# Designing a minibinder against a bacterial type VI secretion protein

The target is a bacterial type VI secretion protein.

Target sequence: MALNAYLKLNASRQGQILGSVTQKGREGTIAVIAAHHMVVGPRDPASGRPMGKRMHMPFVITKEVDRSSPLLYSVLCNNENLSSVDLQFYTPDRTGVERPHFAVSLTNANISSIDYRMPNSKNPHTARLPAREEIAFTYEKISWTWLEGNISAADDWAMPR

Starting binder: DDDDDDDDDDDDFIRLKLTAPKNAPEGERFAEAMSRQLAQSDPSPDQYAAAQAIIRVMRRAIEERAAEEARRS

Predicted starting complex, target first:
Amino acid sequence: MALNAYLKLNASRQGQILGSVTQKGREGTIAVIAAHHMVVGPRDPASGRPMGKRMHMPFVITKEVDRSSPLLYSVLCNNENLSSVDLQFYTPDRTGVERPHFAVSLTNANISSIDYRMPNSKNPHTARLPAREEIAFTYEKISWTWLEGNISAADDWAMPR
Amino acid sequence: DDDDDDDDDDDDFIRLKLTAPKNAPEGERFAEAMSRQLAQSDPSPDQYAAAQAIIRVMRRAIEERAAEEARRS
Repeated sequence: MALNAYLKLNASRQGQILGSVTQKGREGTIAVIAAHHMVVGPRDPASGRPMGKRMHMPFVITKEVDRSSPLLYSVLCNNENLSSVDLQFYTPDRTGVERPHFAVSLTNANISSIDYRMPNSKNPHTARLPAREEIAFTYEKISWTWLEGNISAADDWAMPR
Repeated sequence: DDDDDDDDDDDDFIRLKLTAPKNAPEGERFAEAMSRQLAQSDPSPDQYAAAQAIIRVMRRAIEERAAEEARRS
């Protein structure tokens, strides 16, 4: 059931920020539990007609704390530019073997927030779980790729639409 | 008078949202808040070590930023 996604980050000052994944072919990536994103076309509330330019909301991922986490807080605290943020989604094929199927790339991103979530030690169901982080990325450019057939699109906020 | 909120729906996780700080003092307040939450939470050794690594790196980044801000003043 679960969709598995893996993240690669390159910071302008620090270089690649390594995660804790050890699976062959994905070594040093950051395991991602969830992602969500929204791009909205603003509308006149009275008429519903389009008005103005698309608005890109931050791209948000959820991960467990891993070896990348301290460096991500450094990126946040220094507002360091991330030259690339690359998220690769995998899906199992009919035999259960995971294959890449969808990708999102952010160019010239920054971390706008990290929502740190520590398990409540008084709840026996969750007390031993790793902490989680929701990380919000703002960006200059985003691209999406469906890997079967290499179907892709991109949007750059600096370009008129 | 109404105790319906005693059953905290956050009972699975205790949350702390951090944003990009505007200056070094704001960054210091974030690191301090995380340290207080850790002190109150009775963490496992692994949870403690991970949180301490985060706090240490945050404080180092804040110190570097404070030094830079001092040079600009």

Every structure and binding outcome here is predicted by a computer model rather than measured.

## S44W

Binder Ser44 sits in a loop and makes no lasting contact with the target. With tryptophan there, the mutant is expected to be a weaker binder, so the starting sequence remains the working design. Trp44 finds no partner either, and binder Ser41 loses its contact with target Met118. The bulky ring may disturb the loop.

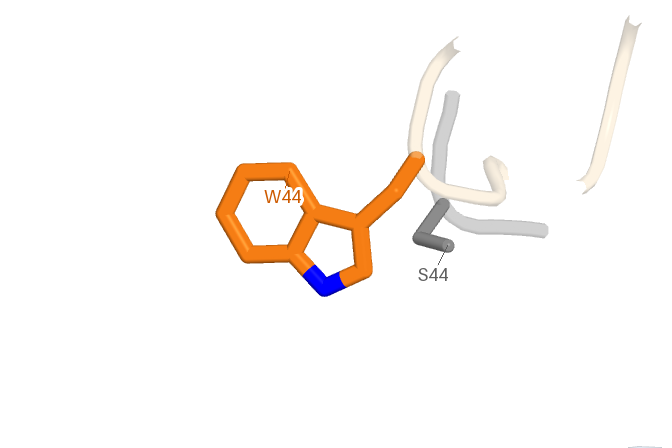
S44W, with the old binder laid onto the new pose, the old side chain gray and the new one orange; target residues, blue in other close-ups, are too distant to draw. In every panel, a dashed line is a polar contact in that particular model; the text goes by what most predictions agree on, which may be fewer bonds.

## F13M/R65F

Phe13, on the binder's strand, rests against target Arg117, Met118, Pro119 and Arg132. Arg65, in its third helix, hydrogen-bonds to the backbone of target Cys77. Replacing both gives a much weaker predicted binder, which the model cannot place reliably. Losing the ring, the hydrogen bond or both could be responsible.

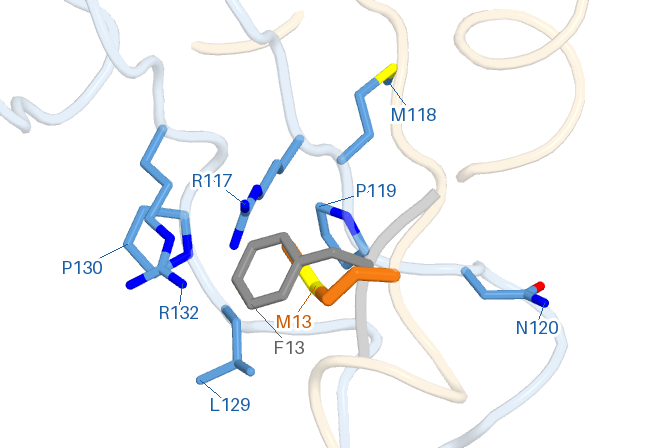
F13M beside target Arg117, Met118, Pro119 and Arg132.

## L16I

Leu16, on the binder's strand, pairs with target Tyr116 through a backbone hydrogen bond. The isoleucine mutant is expected to be a stronger binder and becomes the working design.

Ile16 keeps the bond and adds side-chain contact with Tyr116. Among other shifts, binder Ile14 gains contact with target Met118 and binder Ile54 with Tyr116, while a few contacts elsewhere lapse. Isoleucine branches at its beta carbon, next to the backbone, a shape that favors strands. It may steady the pairing while fitting the tyrosine better.

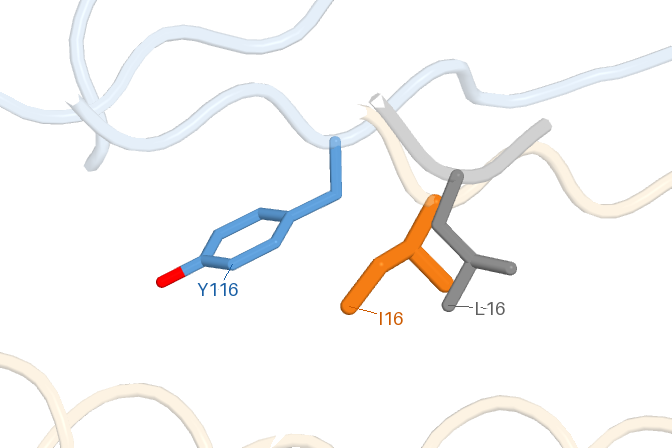
L16I beside target Tyr116.

## L38K/A51D

Leu38, in the binder's second helix, lies against target Met118, while Ala51, in the third, grazes target Tyr116. With lysine and aspartate in their places, the expected result is a far weaker binder. No dependable pose emerges. Burying a charge against these largely nonpolar side chains is probably costly, though the two replacements cannot be judged separately.

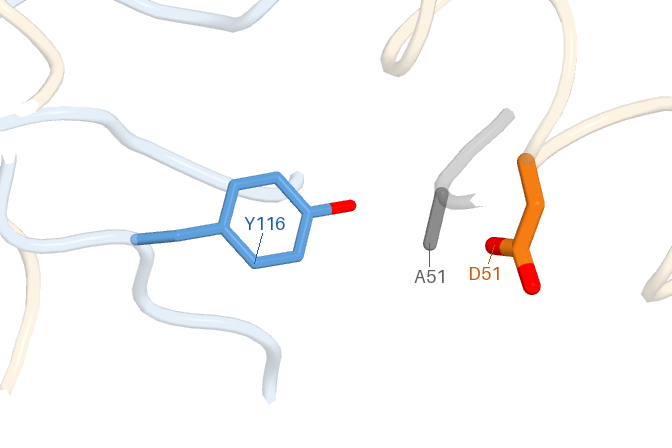
A51D near target Tyr116, with the mutant laid onto the earlier design's pose.

## M58L

From the binder's third helix, Met58 reaches target Tyr73 and Cys77. Leucine is predicted to make a much weaker binder, and its position on the target becomes uncertain. Both residues are hydrophobic, so shape probably matters: methionine's slender, flexible chain may fit where a forked one cannot.

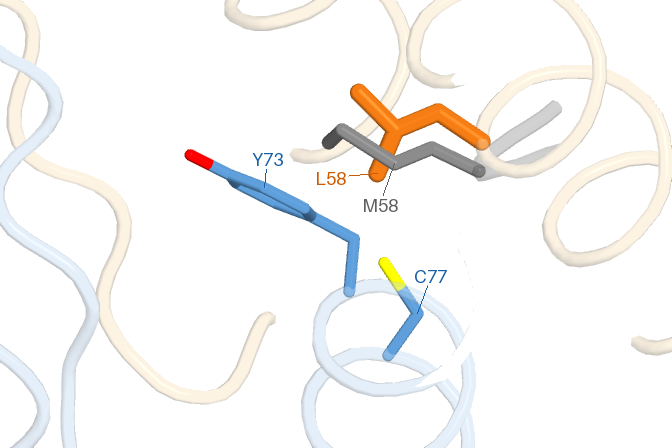
M58L with target Tyr73 and Cys77.

## A20R/Q47E

Binder Ala20, in the loop after the strand, nestles against target Ser112 and shares a backbone hydrogen bond with it. Binder Gln47, in the third helix, lightly brushes target Met118 and Pro119. This mutant is expected to be a far weaker binder, and the model settles on no convincing complex. Arginine may crowd the end of the strand pairing, or glutamate may bring an unwelcome charge.

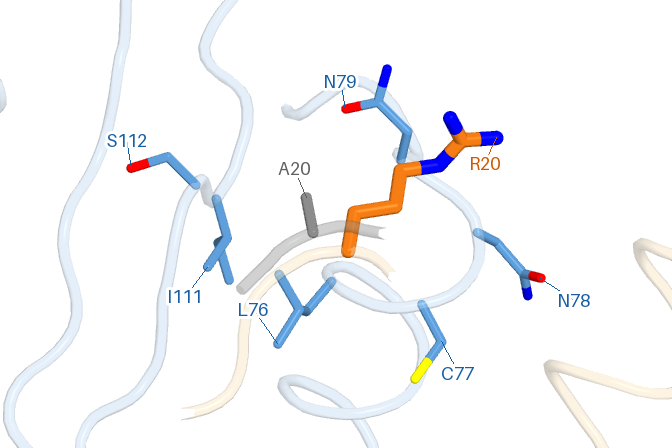
A20R among target Leu76, Cys77, Ile111 and Ser112.

## F13V/M58F

In the working design, Phe13 covers target Arg117, Met118 and Pro119, and Met58 meets target Tyr73 and Cys77. The prediction for this pair is a much weaker binder.

Val13 only skims the target, and Phe58 keeps Cys77 but loses Tyr73. Valine seems too small to replace a ring, and phenylalanine may be too rigid to replace methionine. Either could account for the loss.

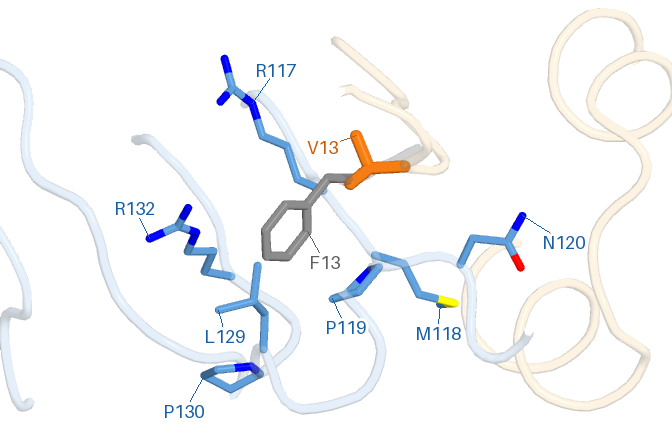
F13V with target Arg117, Met118, Pro119 and Asn120.

## R15V

Arg15, on the binder's strand, forms a salt bridge with target Asp115 but also lies against the like-charged target Arg117. Valine yields a stronger predicted binder, so R15V joins L16I in the working design.

Val15 touches both target residues, and binder Lys17 takes up a salt bridge with Asp115, although binder Met34 loses contact with target Tyr116. The likely benefit is relief from charge repulsion, helped by another strand-favoring side chain.

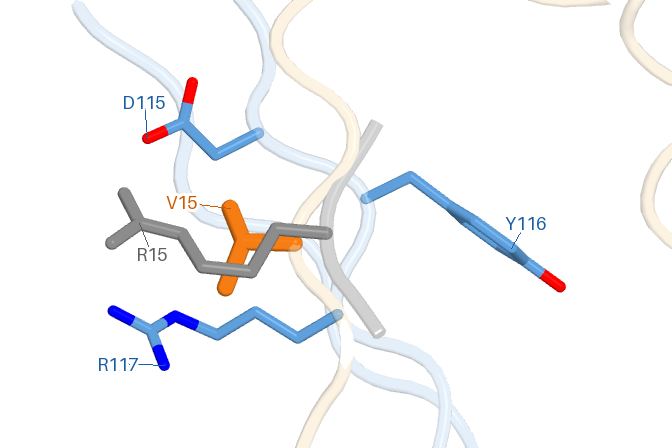
R15V across from target Asp115, Tyr116 and Arg117.

## D42S

Binder Asp42, in a loop, makes a salt bridge with target Lys122 and hydrogen-bonds through its backbone to target Ser121. The serine mutant is expected to be a much weaker binder. The backbone bond survives, but the contact with Lys122 disappears, which suggests that the charge pair is an important anchor.

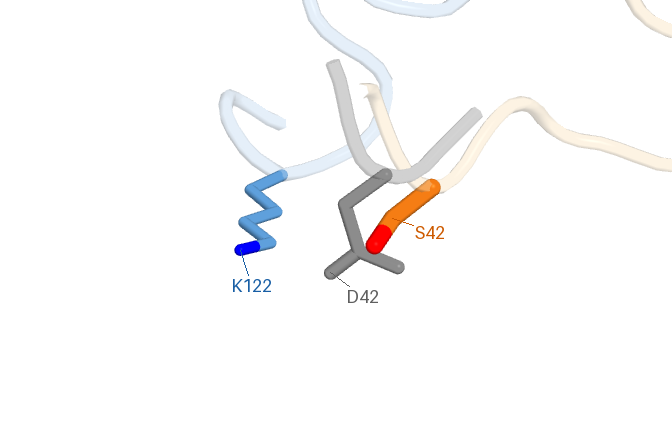
D42S next to target Lys122.

## P43V

In the same binder loop, Pro43 makes glancing contact with target Met118 and Ser121. Putting valine here produces a far weaker binder in the model.

Val43 does settle against Met118, but binder Phe13, Ile14 and Ala20 lose contacts with target Leu129, Asn120 and Ser112, respectively. Proline restricts the backbone and may hold the loop in a shape that helps the rest of the binder sit properly.

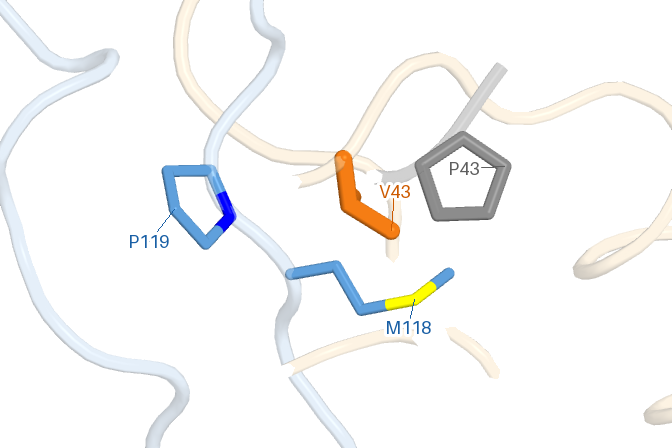
P43V near target Met118 and Pro119, with the old binder laid onto the new pose.

## I14T

Ile14, on the binder's strand, pairs with the backbone of target Met118, and its side chain touches both that residue and target Asn120. With threonine, a much weaker binder is expected.

The backbone bond remains, but both side-chain contacts go, as does the salt bridge from binder Asp42 to target Lys122. Threonine is also beta-branched, so strand preference alone seems insufficient without isoleucine's nonpolar bulk.

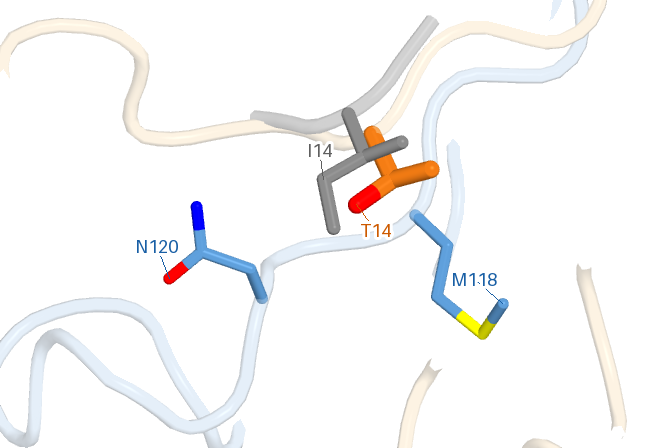
I14T alongside target Met118 and Asn120.

## R65N

Binder Arg65 extends from the third helix to hydrogen-bond with the backbone of target Cys77. The asparagine version is predicted to be a far weaker binder. Asn65 touches target Asn78 instead, while binder Ile62 loses Cys77 and binder Ala20 parts from target Ser112. Asparagine is probably too short to make the bond that secures this end of the interface.

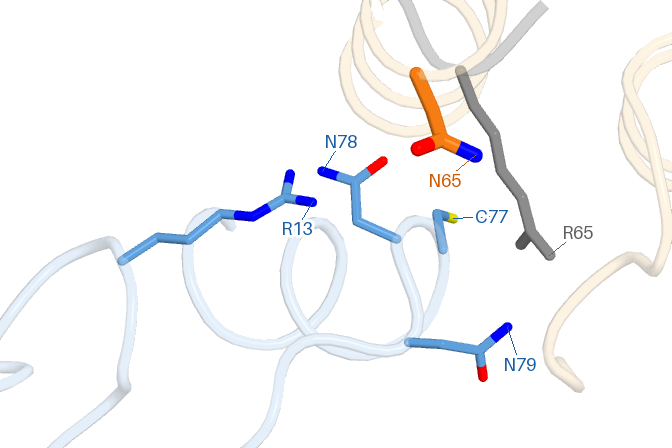
R65N with target Arg13, Cys77, Asn78 and Asn79.

## D10T/S41A

Asp10, in the binder's acidic opening loop, has no persistent target partner, and Ser41, in its second helix, just reaches target Met118. Together the replacements are expected to make a stronger binder, and both enter the working design.

Thr10 remains free of the target, and Ala41 still only brushes Met118. Elsewhere, binder Phe13 gains contact with target Arg132, and binder Pro43 sits more closely against Met118. Alanine may stabilize the helix, but the contacts do not reveal which replacement helps.

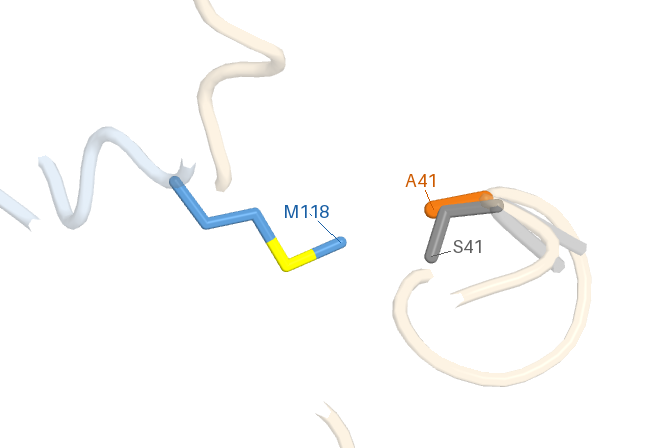
S41A near target Met118.

## A61L

Ala61, in the binder's third helix, sits against target Ser74. Modelled with leucine, the mutant is a much weaker binder.

Leu61 reaches target Tyr73 and Cys77 as well as Ser74, yet binder Ala20 loses its hold on target Ser112, and binder Lys17 no longer lies as closely against target Asp115. The larger side chain may act as a wedge, gaining local contact at the strand's expense.

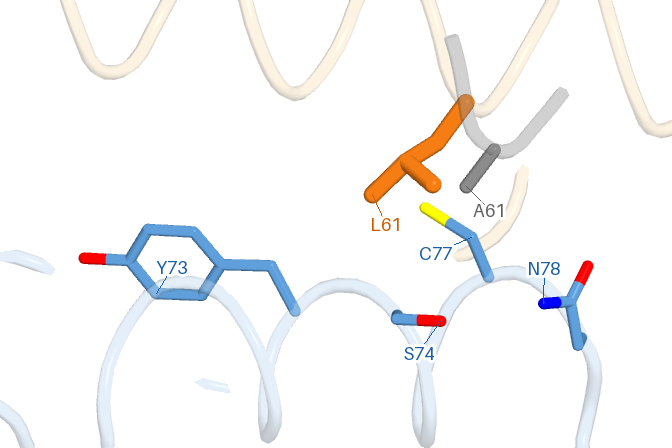
A61L among target Tyr73, Ser74, Cys77 and Asn78.

## I16H

Ile16, on the binder's strand, meets target Tyr116 through both backbone and side chain. Histidine is expected to give a far weaker binder. Both interactions persist, so the contacts do not explain the result. Histidine is more polar than leucine or isoleucine and may be costlier to bury.

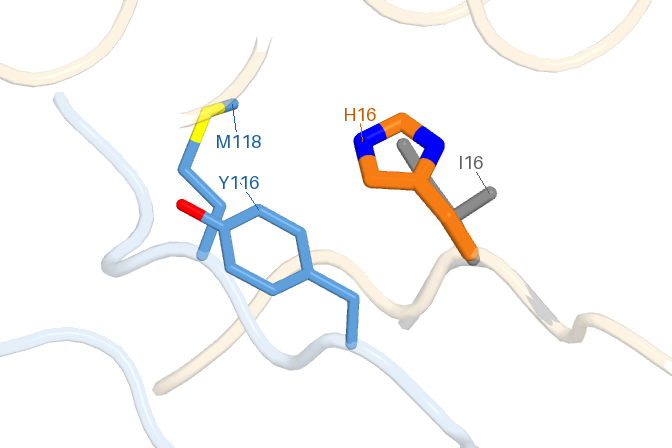
I16H beside target Tyr116 and Met118.

## F13Y/E63R

Binder Phe13 lies against target Arg117, Met118, Pro119 and Arg132, while binder Glu63, in the third helix, has no regular target contact. Predicted binding is essentially unchanged by this pair, and the working design stays as it is. Tyr13 keeps the same partners, and Arg63 finds none. This patch of the target appears to accept either aromatic ring.

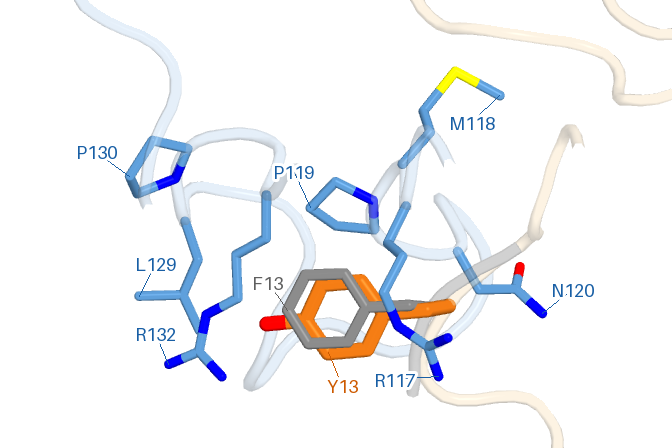
F13Y with target Arg117, Met118, Pro119 and Arg132.

## F13Y/L18Y

Here the same replacement of binder Phe13 accompanies one at Leu18, a strand residue that touches target Tyr73 and pairs with the backbone of target Ile114. The mutant is expected to be a much weaker binder.

Tyr18 keeps the backbone bond but shifts from Tyr73 to target Leu76 and Cys77, and Tyr13 loses target Arg132. Because F13Y is tolerated alongside E63R, suspicion falls on L18Y, whose ring may not fit leucine's space, though it is not tested alone.

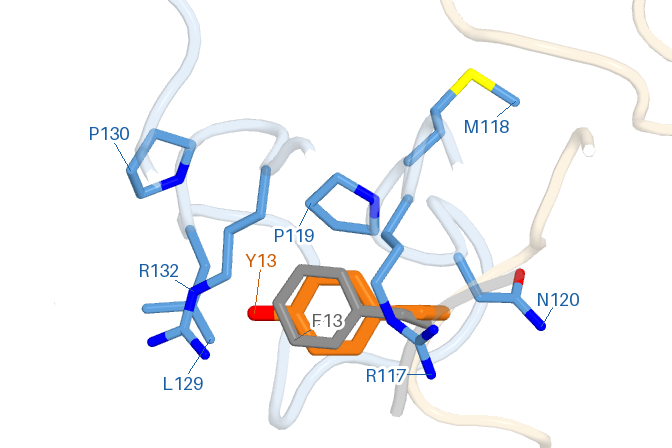
F13Y in the F13Y/L18Y mutant, near target Arg117, Met118, Pro119 and Arg132.

## The final design: D10T/R15V/L16I/S41A

The best design overall carries D10T/R15V/L16I/S41A. It is expected to be a much stronger binder than the starting sequence, and its interface is modelled with confidence.

Final sequence: DDDDDDDDDTDDFIVIKLTAPKNAPEGERFAEAMSRQLAQADPSPDQYAAAQAIIRVMRRAIEERAAEEARRS

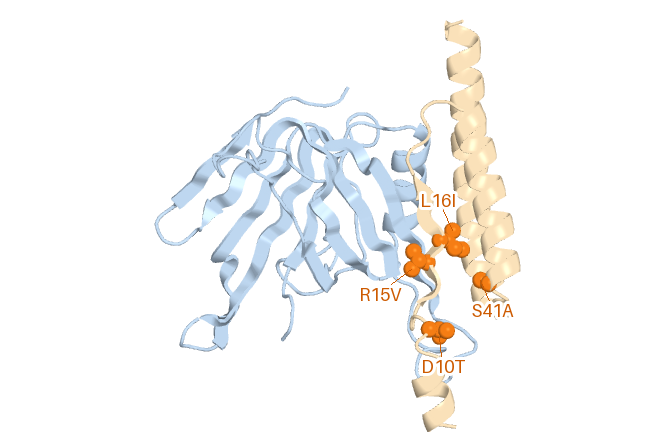
The final complex, with the target pale blue, the binder pale orange and the side chains that differ from the start as orange spheres.

## What this target wants from a binder

The predictions favor a binder strand that, with its flanking residues, pairs with the target backbone at Ser112, Ile114, Tyr116, Met118 and Asn120. Along that stretch of the binder, they prefer an aromatic ring at position 13 and nonpolar, beta-branched side chains at 14, 15 and 16. Binder Lys17 supplies the charge partner for target Asp115, while binder Leu18 and Ala20 appear best kept at their present size.

Around target Met118, the favored binder offers nonpolar Leu38 and a rigid Pro43, with a negative charge at position 42 to meet target Lys122. Against the target helix bearing Tyr73 and Cys77, it presents Ile54, a flexible Met58, a small Ala61 and a long hydrogen-bond donor in Arg65.

The predictions argue against a positive charge at binder position 15, polar side chains at 14 or 16, and extra bulk at 61. Evidence from paired replacements also cautions, less directly, against charges at 38 and 51 and larger residues at 18 and 20. In these models, extra local contact does not make up for loosening the binder's hold along the target strand.